The target was an IS200/IS605 family transposase from Bacteroidota.

Target sequence: MSYVKIWVHIVWATKRRQRTLTAGVRRELISHIKHNARQKRIVLDCLNGHDDHLHALIRPQPEQSISKVVQLLKGESAHWANEQKTIPHKLEWAKGYFAISVSESGVKQIRAYIAKQEEHHQRKTFAQEYTEFIDRFGFVRIADEAGTPV

Starting minibinder: DDDDFLEMILHVNEKKKELRLIISKKDKDGKVKKEIEFVEKVKKGIMKKAFKIAEIGIAGPDEIDEELS

Here is the predicted structure of the unmutated complex.
């Protein structure tokens, strides 16, 4: 409790995985997001990505919720990008995001993963992996977790 | 609702060798509208599995949101 030092690996994607983040666009967008994060006192350790998604490693302050941090970074970045003449296609993010909580001991591994985006694994058949993911988790947890609202 | 969003949080507990995945549908203010929780024990390669789960979440957040609707 006295050590509220949480690292979070956040990933978000363009809507329908549109490949709008070409290398030049991505470089400008990352630079802008880093600047915006600094102004908003969001500790952004690293930020990298590819044509259709971005990875961020953040260390949220105790008063910063993950969803608020993501809202601040995603919403503003899309607005900014759509005002740039150098970005020819409208940038639109998918509404959701993925977050992984990371212990201090795992930070080095996450940094390496984010840095190697061009070597990342191929995107497999999404429909197959999604169906297996939902079936596995849904069957096991729905029976045990029904009626447990938050 | 049009402004709702999907949040997927994966907690990695290396000591317990446990992955906990929380999938929440939230309104624009961050209030939880619907939430489900999954737990899985992973004896080996917990970080490798965590990255694989993230790839699934990256690939189709809109599709996952539709399944929760």
């Amino acid at each position: 409790m006295s050590y509220v030092k949480i690292w979070v690996h956040i990933v978000w994607a363009t809507k329908r995985r549109q490949r709008t983040l070409t290398a030049g666009v991505r470089r400008e967008l990352i630079s802008h997001i880093k600047h915006n994060a600094r102004q908003k006192r969001i500790v952004l350790d690293c930020l990298n990505g590819h044509d259709d998604h971005l990875h961020a490693l953040i260390r949220p302050q105790p008063e910063q919720s993950i969803s608020k941090v993501v809202q601040l970074l995603k919403g503003e970045s899309a607005h900014w990008a759509n005002e740039q003449k150098t970005i020819p296609h409208k940038l639109e993010w998918a509404k959701g995001y993925f977050a992984i909580s990371v212990s201090e001991s795992g930070v080095k591994q996450i940094r390496a993963y984010i840095a190697k985006q061009e070597e990342h694994h191929q995107r497999k058949t999404f429909a197959q992996e999604y169906t297996e993911f939902i079936d596995r988790f849904g069957f096991v947890r729905i029976a045990d977790e029904a009626g447990t609202p938050v | 609702d049009d402004d709702d969003f999907l949040e997927m949080i994966l907690h990695v507990n290396e000591k317990k060798k446990e992955l906990r995945l929380i999938i929440s549908k939230k309104d624009k203010d961050g209030k939880v509208k619907k939430e489900i929780e999954f737990v899985e024990k992973v004896k080996k390669g917990i970080m490798k599995k965590a990255f694989k789960i993230a790839e699934i979440g990256i690939a189709g957040p809109d599709e996952i949101d539709e399944e929760l609707s």

Every structure and every shift in binding here came from computation, not experiment.

The first mutant, F51W with D62Y, gave a predicted loss against the starting design, which remained the parent. In the binder's helix, F51 had rested against target Q109, I110 and Y113, and D62 against target A94. The mutant could not be placed reliably on the target. Either larger ring might have crowded its site, but the two were not tested apart.

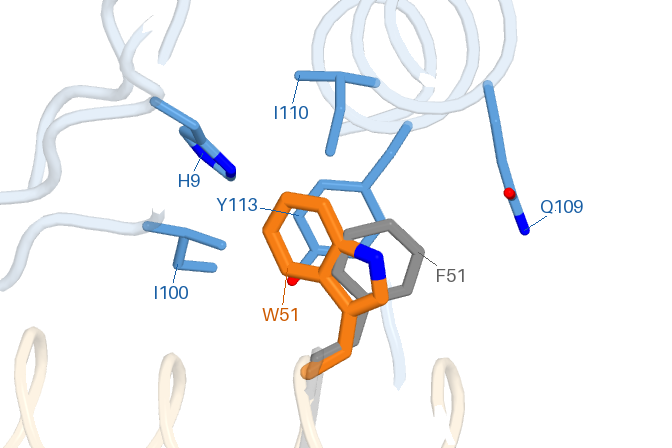
F51W laid onto the parent's pose near target H9, I100, Q109, I110 and Y113, with the old side chain gray, the new one orange and target residues blue. Each close-up shows one of several predicted models, with close polar atoms joined by dashes; the text follows the consensus of the predictions, so the two can differ.

L10A with V12I, both in the binder's first strand, underperformed in silico. L10 had hydrogen-bonded through its backbone to target A99 and S101 while its side chain met target F98 and I100; binder V12 had only grazed the target. No dependable pose emerged. Alanine keeps the backbone groups but loses most of leucine's hydrophobic surface, which may have been the cost.

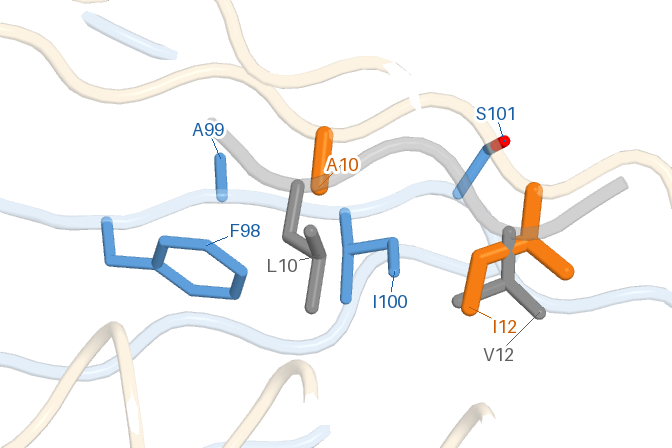
L10A and V12I beside target F98, A99, I100 and S101.

F38Y with K52E produced a large predicted gain and became the parent. In the binder's third strand, F38 had touched target R141, and Y38 reached target I134 and F139 as well. In the helix, K52 had lacked a steady partner, whereas E52 formed a salt bridge with target R136, a natural match for an acid. Binder V12 also gained backbone pairing with target S101. Either mutation could have contributed.

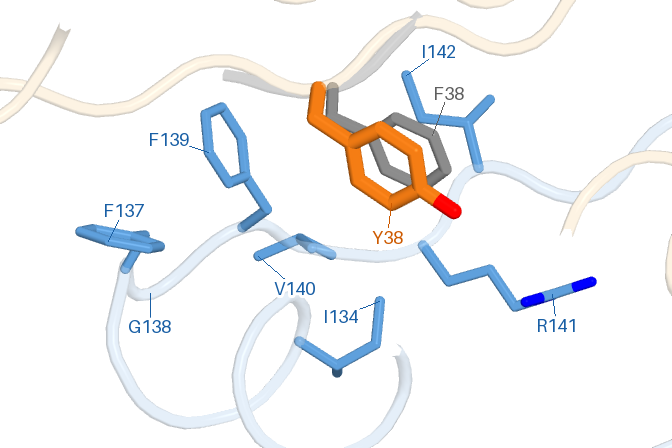
F38Y with target I134 and the stretch from F137 to I142.

The combination of I9L, Y38W and I58M scored below this parent and was dropped. L9 picked up packing against target A99, and M58 kept the contacts with target V11 and H53 while adding a backbone hydrogen bond to target R17. W38, however, held target F139 but lost I134 and R141, and binder I53 came away from target F133. Those losses may have outweighed the additions.

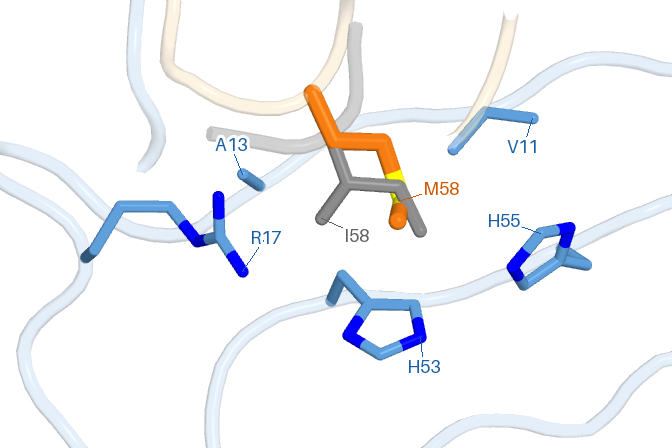
I58M among target V11, A13, R17, H53 and H55.

A54E, I56K and L68F together brought a large predicted loss. In the parent's helix, A54 had sat against target F98 and I56 against target E129 and F133, while L68 had no regular contact. The mutant's binding mode was too uncertain to interpret. Placing charges against phenylalanines was a plausible cause, since burying a charge strips away its water.

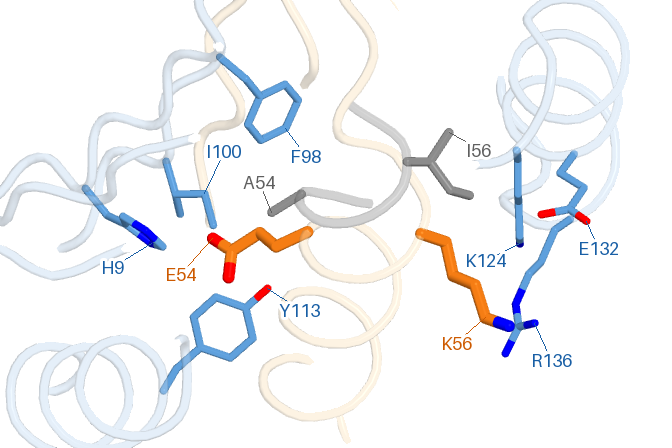
I56K and A54E laid onto the parent's pose, with target residues including F98, I100, E132 and R136.

P61Q alone scored far above the parent and was carried forward. P61 had lain against target G96 and Y97; Q61 stayed against G96 and hydrogen-bonded to its backbone. The pose shifted too, bringing binder L21 onto target F98 and binder I36 onto target F139, although some other packing was lost. Proline lacks the amide hydrogen that a helix uses, so freeing the binder's backbone may have mattered more than the new bond.

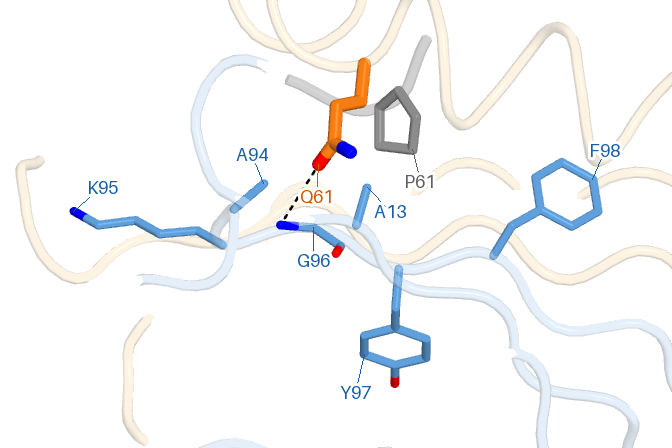
P61Q near target A13 and the segment from A94 to F98.

The mutant carrying M8V, Q61K and E66T underperformed by a wide margin in silico. Binder M8 had paired its backbone with target Y97 and A99 and laid its side chain on target F98. Binder Q61 had bonded to target G96, and binder E66 had no stable partner. With no trustworthy model of the complex, the cause stayed open, though valine may have been too short to cover F98 as methionine had.

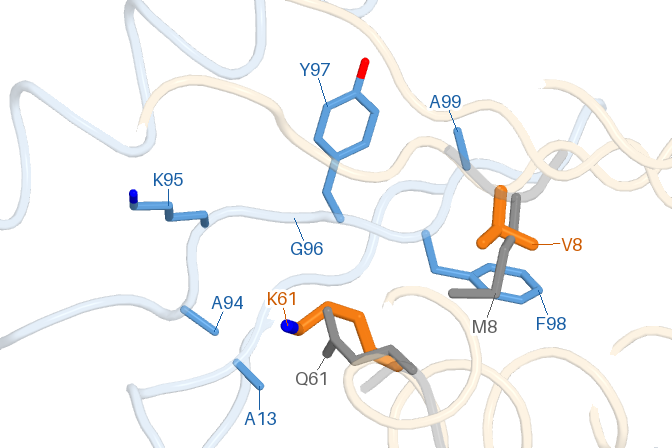
Q61K and M8V along the target segment from A94 to A99.

With I36R, E40A and I56V there was a predicted gain, and all three entered the parent. I56 had contacted target E129 and F133, whereas V56 sat among target F126, F133 and F137, a fitting place for a small hydrophobic group. A40 gave up a salt bridge to target R136 and met target F139, as did binder L10, L19 and L21. Position 36 moved from target F139 to target R141, putting like charges together. Better burial of the target's phenylalanines may have paid for those electrostatic costs.

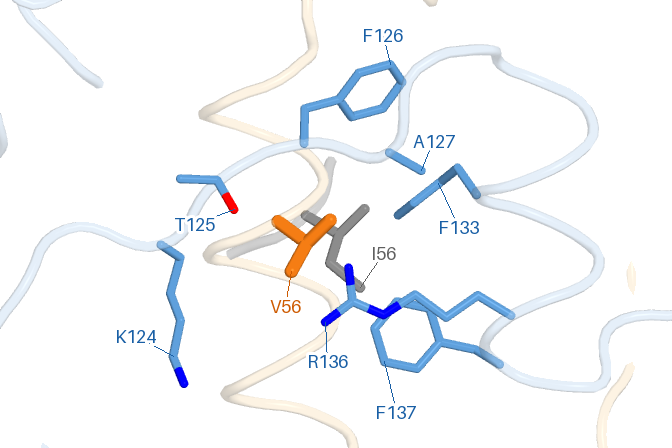
I56V with target residues including F126, F133, R136 and F137.

L6V, E14M and Q61H left predicted binding about the same and were not kept. V6 preserved the backbone pairing with target Y97, and H61 bonded to the backbone of target G96 as glutamine had. M14 lost the hydrogen bond from E14 to target S105, suggesting that this loop contact was worth little.

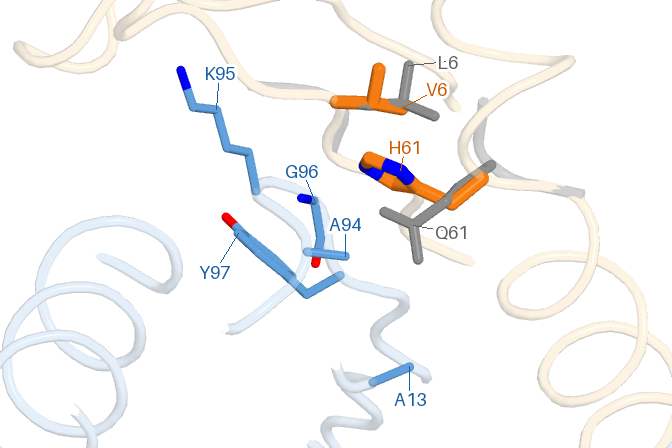
Q61H and L6V near target A13, A94, K95, G96 and Y97.

L10R on its own caused a large predicted loss. The leucine had been tucked against target F98 and F139, with its backbone paired to target A99 and S101, and the arginine mutant found no convincing pose. Here the loss belonged to a single position, which apparently could not take a long, charged side chain among those aromatic rings.

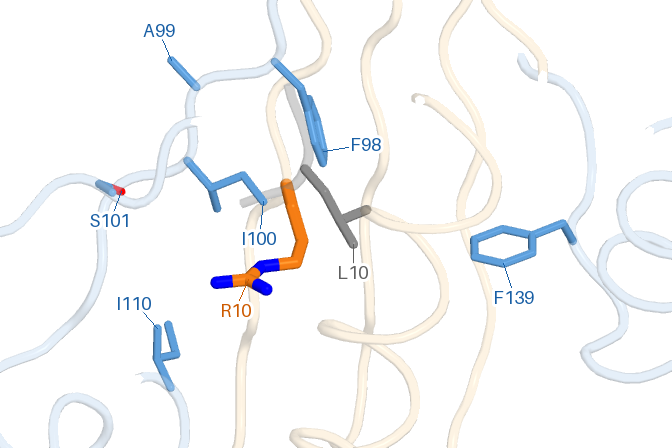
L10R with target F98, A99, I100, S101, I110 and F139.

D4H scored level with the parent, which was retained. Both side chains only brushed target K95 from the binder's N-terminal loop, so there was little interaction to change.

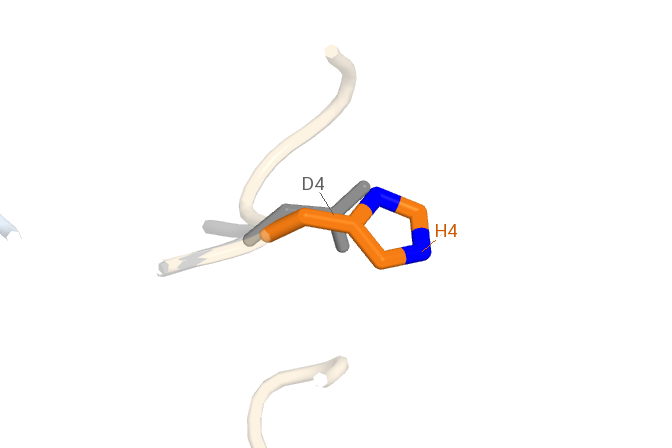
D4H in the binder, with no target residue near enough to draw.

The reversion Y38F made no appreciable difference in silico, and tyrosine stayed. F38 still lay against target I134, F139, V140 and R141. It lost the packing and hydrogen bond with target Y130, which bonded to binder R36 instead. The hydroxyl therefore looked dispensable. That hinted at K52E as the source of the earlier joint gain, although the surroundings had since changed.

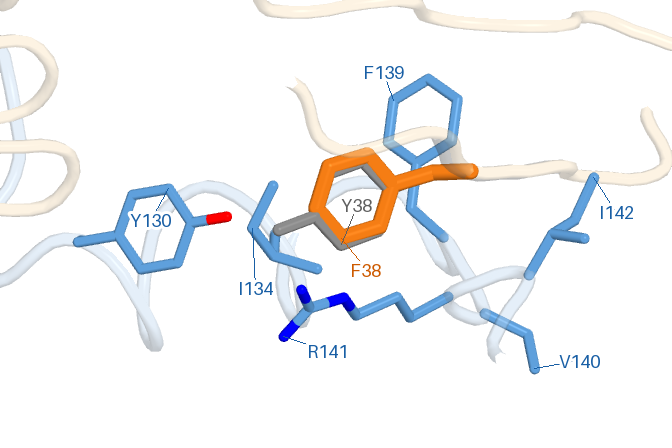
Y38F beside target Y130, I134 and F139 to I142.

D4L yielded neither a predicted gain nor a loss and was set aside. Like aspartate, leucine scarcely reached target K95. A new contact between binder L68 and target Y130 brought no evident benefit.

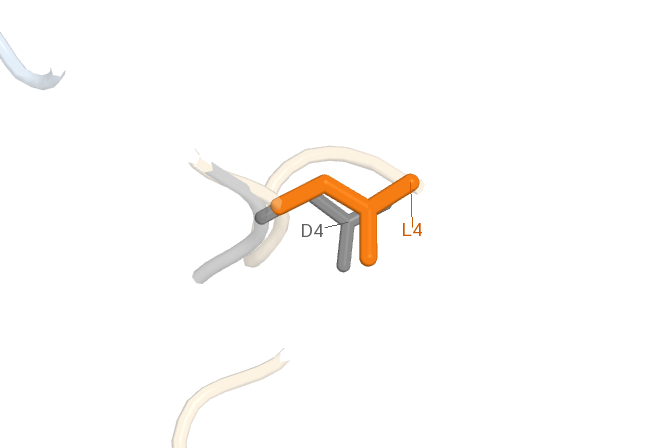
D4L in the binder, too far from the target for any of its residues to appear.

E14Y with F51N performed much like the parent in silico and was not adopted. Y14 traded the hydrogen bond to target S105 for packing against target S103. F51 had touched target H9, I100, I110 and Y113, of which N51 kept only Y113. The contacts did not readily explain why losing the ring cost so little, though binder L10 regained target I100 and may have compensated.

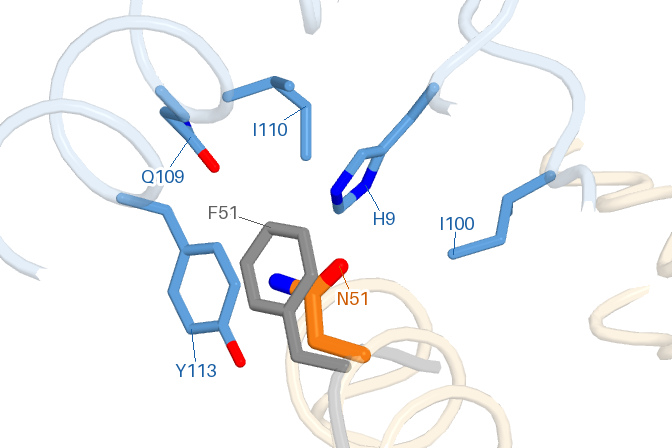
F51N facing target H9, I100, Q109, I110 and Y113.

Predicted binding was essentially unchanged by D2S, so the parent stood. Both residues hydrogen-bonded to target K95 through the binder's backbone, an interaction that should not need the acidic side chain.

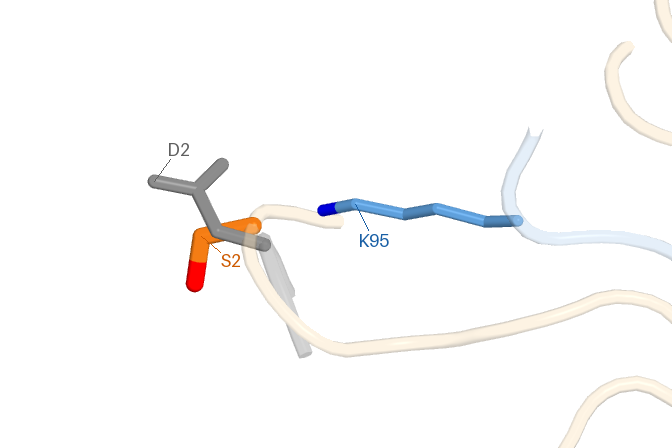
D2S next to target K95.

F51L with Q61L scored about even with the parent and did not replace it. L51 kept target I110 and Y113 but let go of H9 and I100. L61 still touched target G96, without the hydrogen bond. Since glutamine, histidine and leucine all served at binder position 61, the gain from P61Q more plausibly came from removing proline and shifting the pose than from that bond.

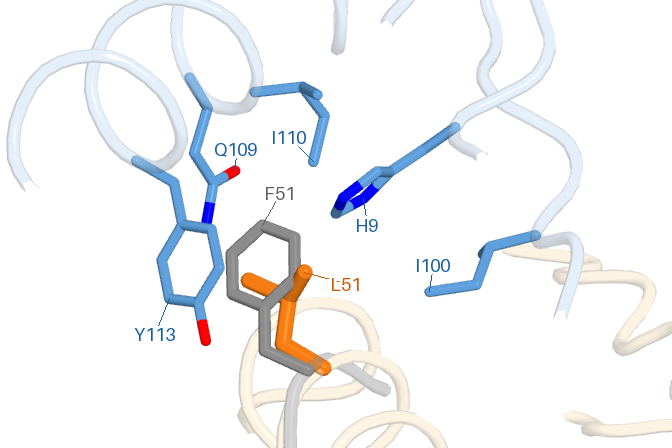
F51L with target H9, I100, Q109, I110 and Y113.

The best design overall carried I36R, F38Y, E40A, K52E, I56V and P61Q. It far outperformed the starting design in silico, with a confidently modelled interface.

Final minibinder: DDDDFLEMILHVNEKKKELRLIISKKDKDGKVKKEREYVAKVKKGIMKKAFEIAEVGIAGQDEIDEELS

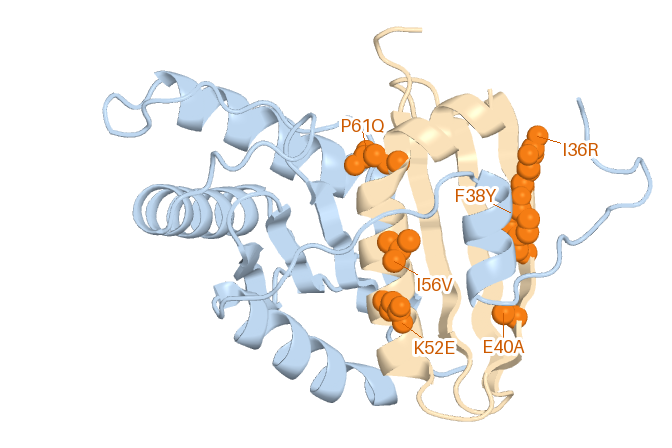
The whole final complex, with the target pale blue, the binder pale orange and the side chains that differ from the start as orange spheres.

The predictions favored a binder that paired its strands with the target's backbone and covered the target's aromatic residues. In the final model, binder L6, M8, L10 and V12 paired along target Y97 to S101, while binder E37 and V39 paired with target I142 and V140. The clearest side-chain preference was for a substantial hydrophobic residue, leucine, at binder position 10, against target F98 and F139. Binder M8, L21, I53 and A54 also covered F98. Small nonpolar residues suited binder positions 40 and 56, and either phenylalanine or tyrosine suited 38. The preferred helix had an acid at 52, facing target R136, and an uncharged residue other than proline at 61, beside target G96.

Binder positions 2, 4, 6 and 14 tolerated the changes tried, and 51 accepted smaller side chains. The main thing the predictions disfavored was charge in the hydrophobic contact, shown directly at binder position 10 and suggested at 54 and 56. Shorter side chains at 8 or 10, tryptophan at 38 or 51, and lysine at 61 also went with predicted losses, though each was only tested alongside other mutations.